Student: The target is a YacL family protein from Vibrio: MEYEFTRNIFLGEYYVRCEMGYEVVARWLQEEIATSSDKIEQINEIISQSKSNPTKTFQYLGQEISVVFEDGEVLIRENCTGQPLELEEDFSIYESESESSCGLVDFESFLASWSEFIR

The starting nanobody, numbered sequentially, is: QVQLQESGGGLVQPGGSLRLSCAASGDTISRYSMGWYRQAPGHQRELVAVKNTDDVAAYTESVKGRFTISRDNARKMVYLQMNSLKPEDTAVYYCNALRGGAVSTDDSPWDYWGQGTQVTVSS

Tutor: The structures and binding outcomes here are all computed predictions, not experimental measurements.

Student: What does V103Q do in CDR3?

Tutor: It is expected to reduce affinity sharply. The binder's Val103 pairs backbone to backbone with Gln59 on a target strand and rests against target Gln59 and Leu61. With glutamine, no reliable bound arrangement emerges. Valine's compact, nonpolar branch probably suits this strand pairing better than a flexible amide.

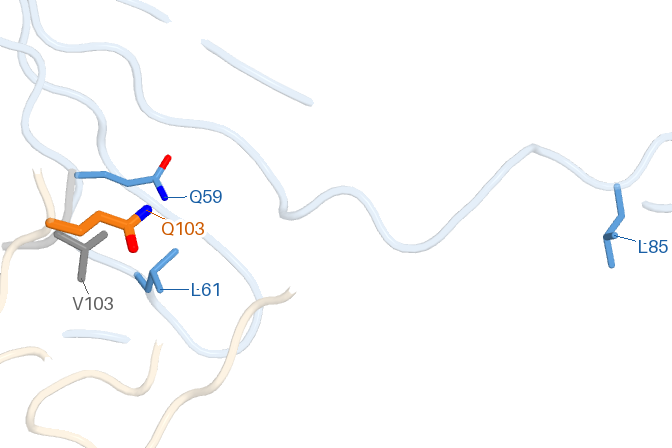
V103Q beside target Gln59, Leu61 and Leu85, with the old side chain gray, the new one orange and target residues blue. These views use one predicted model apiece and draw its polar contacts as dashes; the text goes by what most predictions agree on, which may be fewer bonds.

Student: And S108D, further along CDR3?

Tutor: Predicted binding is stronger. Serine's hydrogen bond to target Lys56 gives way to packing and a salt bridge, so complementary charge plausibly helps. The binder's Gly101 also gains a backbone hydrogen bond to target Gln42. This variant becomes the parent.

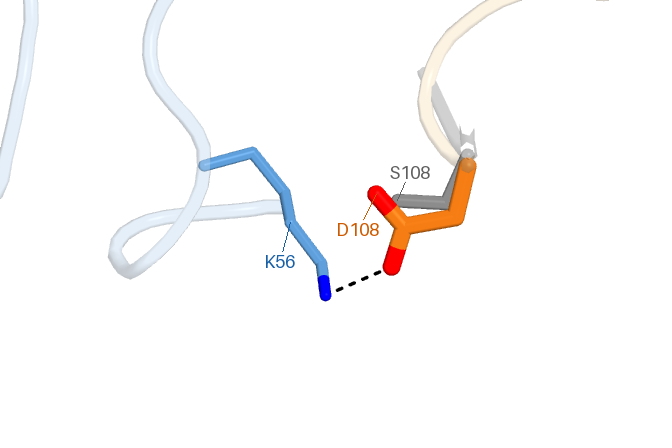
S108D with target Lys56.

Student: What about S104V in the same loop?

Tutor: It is computed to be highly unfavorable, and the model cannot settle on a complex. Ser104 hydrogen-bonds to the backbone of target Thr57. Valine lacks the hydroxyl and adds bulk, either of which could matter.

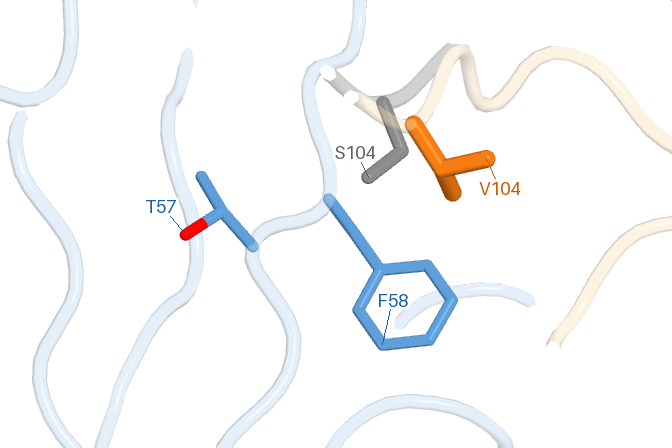
S104V near target Thr57 and Phe58.

Student: How do A58L in CDR2 and L98K in CDR3 fare together?

Tutor: They are predicted to be very damaging, leaving the binder's placement uncertain. In the parent, Ala58 touches target Pro84 and Leu85, while Leu98 lies against target Phe58. Leucine may crowd the first site, or lysine may bring unwelcome charge to the second.

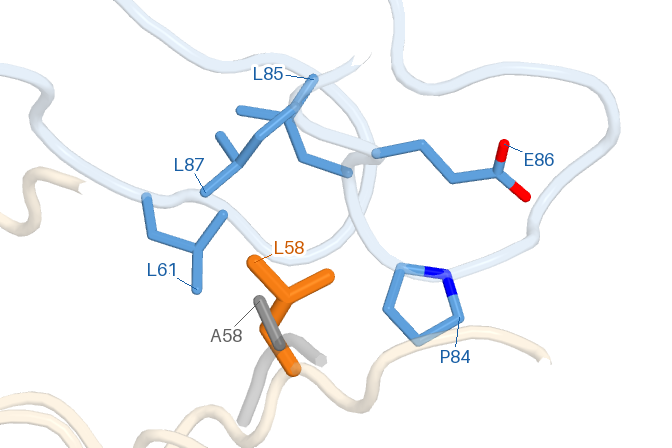
A58L with target Leu61 and the stretch from Pro84 to Leu87.

Student: What of V56I in CDR2 with G101A in CDR3?

Tutor: The pair is expected to enhance affinity and is carried forward. Ile56 keeps valine's contacts with target Leu61 and Gly62 and also reaches Gln63. Ala101 trades glycine's backbone hydrogen bond for packing against target Gln42 and Tyr60. Each adds one carbon, and the extra nonpolar contact may outweigh the loss of Asp108's salt bridge, though neither can be credited alone.

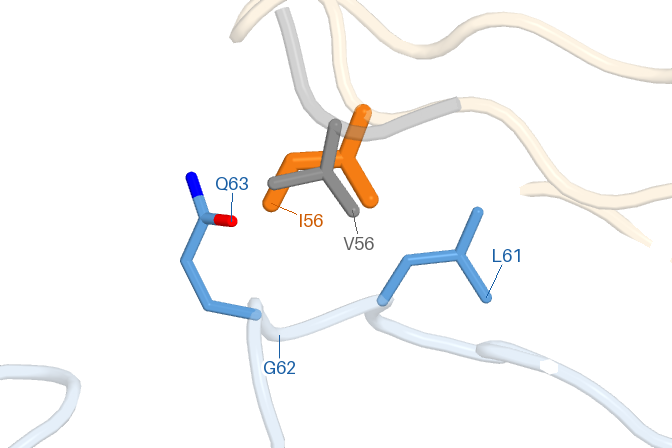
V56I beside target Leu61, Gly62 and Gln63.

Student: And D54P in CDR2 with P109A in CDR3?

Tutor: This is predicted to be advantageous, so both join the parent. Asp54 only grazes target Lys39, Gln42 and Tyr60, whereas proline's nonpolar ring sits against Tyr60. Ala109 keeps contact with target Lys56 but gives up Phe58, and neighboring Asp108 now hydrogen-bonds to Lys56 through the backbone. Better packing in CDR2 or a freer CDR3 could account for the gain.

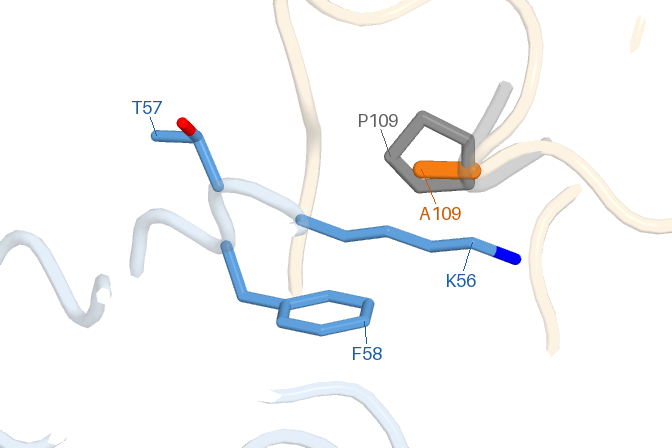
P109A with target Lys56, Thr57 and Phe58.

Student: What happens with A102T and D108E in CDR3?

Tutor: Predicted binding is much weaker. Thr102 keeps alanine's contacts with target Ile46 and Phe58, even adding a hydrogen bond to the Gln59 backbone. But Glu108 hardly reaches target Lys56, and the binder's Leu98 and Ala109 lose their hold on Phe58 and Lys56. A larger side chain may be nudging the loop away.

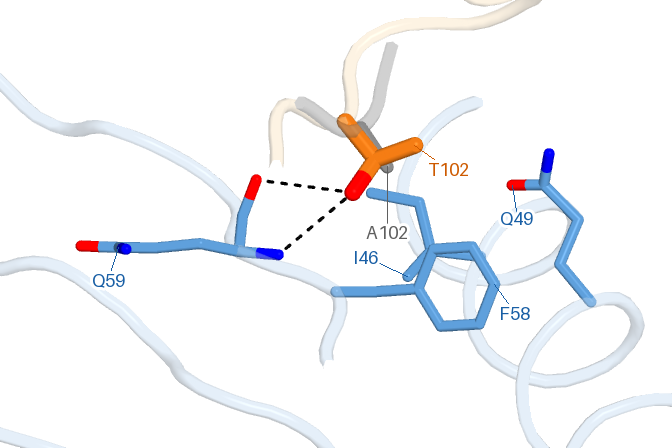
A102T among target Ile46, Gln49, Phe58 and Gln59.

Student: How about S104N with D106H, also in CDR3?

Tutor: They are computed to be strongly unfavorable. Asn104 preserves the hydrogen bond to target Thr57 and adds packing, while His106 loses aspartate's faint contact with the target's Thr55 to Thr57 loop. The binder shifts, and its Leu98, Asp108 and Ala109 lose their contacts. Keeping that hydrogen bond is apparently not enough, though either change could be responsible.

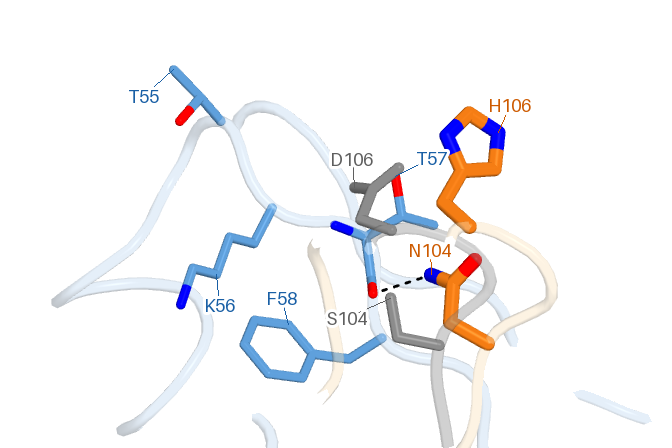
S104N and D106H along target Thr55 to Phe58.

Student: And the CDR3 pair G100K and A109Y?

Tutor: These are expected to reduce affinity greatly, with no dependable complex to inspect. Gly100 just brushes Glu45 on a target helix, and Ala109 touches target Lys56. Lysine might seem a match for glutamate, but both replacements are far larger and may not fit.

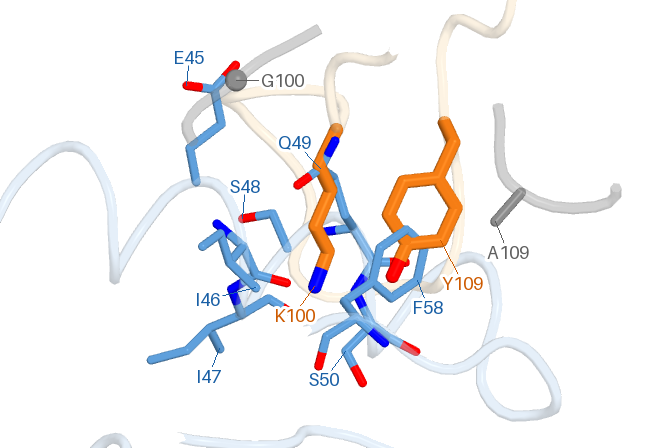
G100K and A109Y laid onto the parent's pose, near target Glu45, Gln49 and Phe58.

Student: What do P54M and I56L do in CDR2?

Tutor: They are predicted to be tolerated, with no clear gain, so the parent stays. Met54 touches target Lys39 and Gln42 as well as Tyr60. Leu56 retains target Leu61 and Gly62, exchanging Gln63 for Leu85. Meanwhile the binder's Asn52 and Thr53 lose their hydrogen bonds to target Leu61 and Gln42, perhaps canceling the added packing.

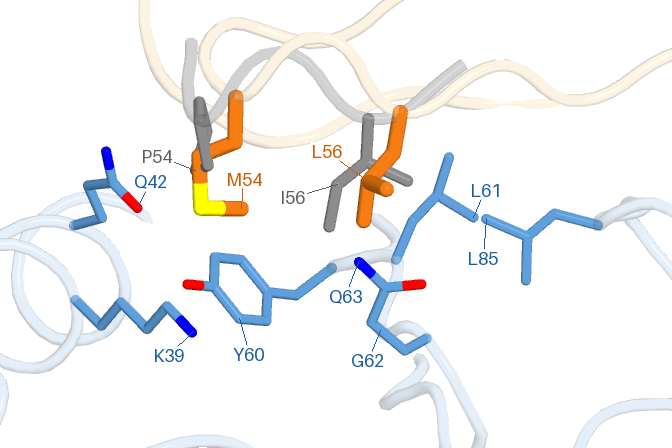
P54M and I56L with target Lys39, Gln42, Tyr60 to Gln63, and Leu85.

Student: What about A109W alone?

Tutor: It is predicted to be severely damaging. Tryptophan reaches beyond target Lys56 to Asn53 and Phe58, and new contacts form elsewhere with target Leu87. Yet the binder's Leu98 leaves Phe58, while Arg99 and Asp108 lose their backbone hydrogen bonds to target Gln49 and Lys56. The bulky ring probably unseats CDR3, as tyrosine may have done here.

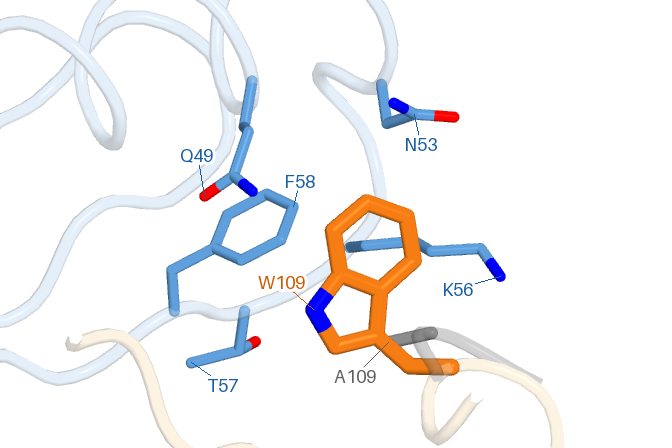
A109W with target Gln49, Asn53, Lys56, Thr57 and Phe58.

Student: How does R99Q with S104G fare in CDR3?

Tutor: Predicted binding is far weaker, and no convincing bound structure appears. The parent's Arg99 forms a salt bridge with target Glu45 and a backbone hydrogen bond to Gln49. Glutamine removes the charge, while glycine removes the hydroxyl facing target Thr57 and may loosen the loop. This variant cannot separate those effects.

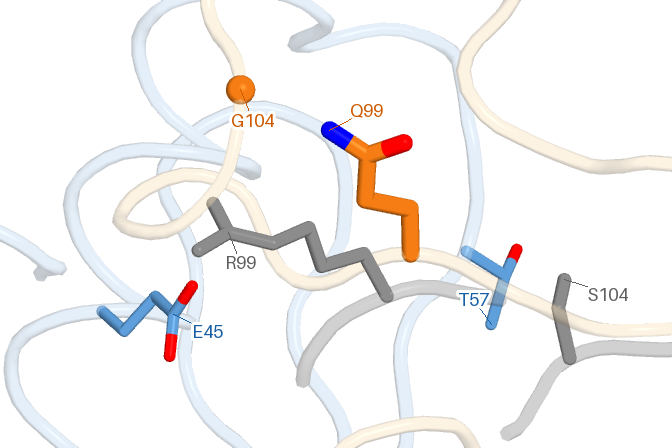
R99Q and S104G laid onto the parent's pose, with target Glu45 and Thr57.

Student: And D108E by itself?

Tutor: It is computed to be about neutral and is not kept. Glutamate makes the same backbone hydrogen bond to target Lys56, which need not depend on side-chain length. That points to A102T, alone or in combination, as the problem in the earlier pair.

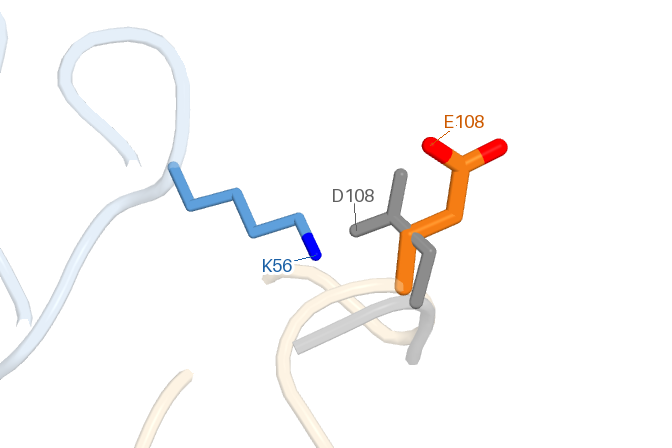
D108E beside target Lys56.

Student: What about R31S in CDR1 with A102D in CDR3?

Tutor: They are expected to reduce affinity steeply, and the binder has no well-defined placement. Serine cannot make Arg31's salt bridge with target Glu45, and aspartate puts a charge where alanine meets the hydrophobic Ile46 and Phe58 of the target. The latter fits the suspicion about threonine, but both changes may contribute.

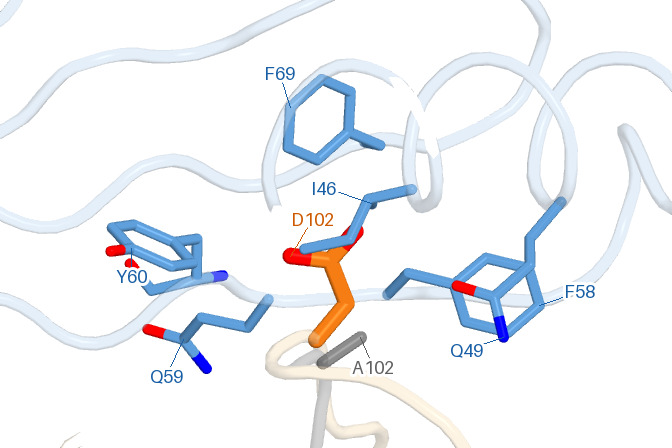
A102D laid onto the parent's pose, near target Ile46, Phe58 and Tyr60.

Student: And R99E with D108Q in CDR3?

Tutor: Predicted binding is essentially unchanged, so the parent stands. Glu99 loses the salt bridge with target Glu45, and the binder's Pro54 slips off Tyr60, but positions 99 and 108 keep their backbone hydrogen bonds to target Gln49 and Lys56. Neither of the parent's charges at these positions seems essential now, making S104G the likelier culprit in its pairing with R99Q.

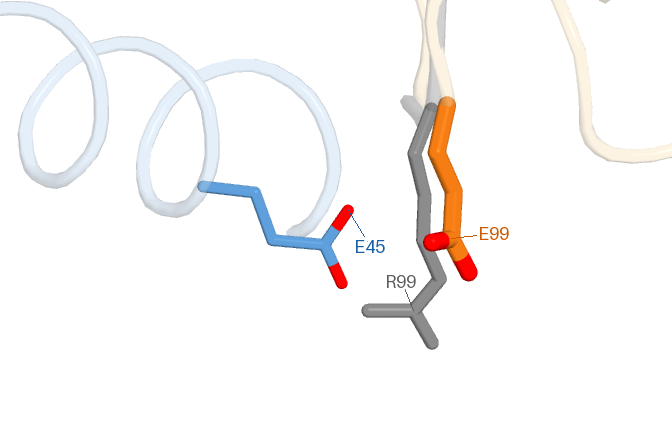
R99E with target Glu45.

Student: Which design comes out best overall?

Tutor: The one carrying D54P, V56I, G101A, S108D and P109A. Its predicted binding is much stronger than the starting nanobody's, and its interface is modelled with confidence: QVQLQESGGGLVQPGGSLRLSCAASGDTISRYSMGWYRQAPGHQRELVAVKNTPDIAAYTESVKGRFTISRDNARKMVYLQMNSLKPEDTAVYYCNALRGAAVSTDDDAWDYWGQGTQVTVSS

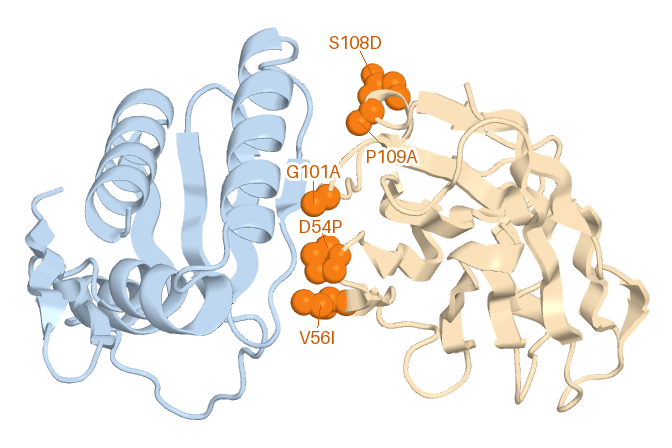
The final complex, with the target pale blue, the binder pale orange and side chains that differ from the start as orange spheres.

Student: So what does this target want from a binder?

Tutor: The predictions favor a CDR3 lying closely along the target's Phe58 to Tyr60 strand and the loop before it. On the binder, that means valine at 103 pairing with Gln59 and serine at 104 bonding to Thr57. Less certainly, it means leucine at 98 against Phe58 and alanine at 102 against Ile46 and Phe58.

They also favor modest nonpolar packing on the target's Tyr60 to Gln63 stretch, from binder Pro54, Ile56 and Ala101, though those changes all came in pairs. Binder Arg31 supplies a positive charge for target Glu45. Positions 99 and 108 appear to serve mainly through their backbones and accept other polar side chains, although aspartate is favored over serine at 108.

The predictions argue against a bulky aromatic at 109, replacing Val103 or Ser104, and probably larger polar groups at 102. New contacts seem to bring little when they displace the ones holding CDR3 in place.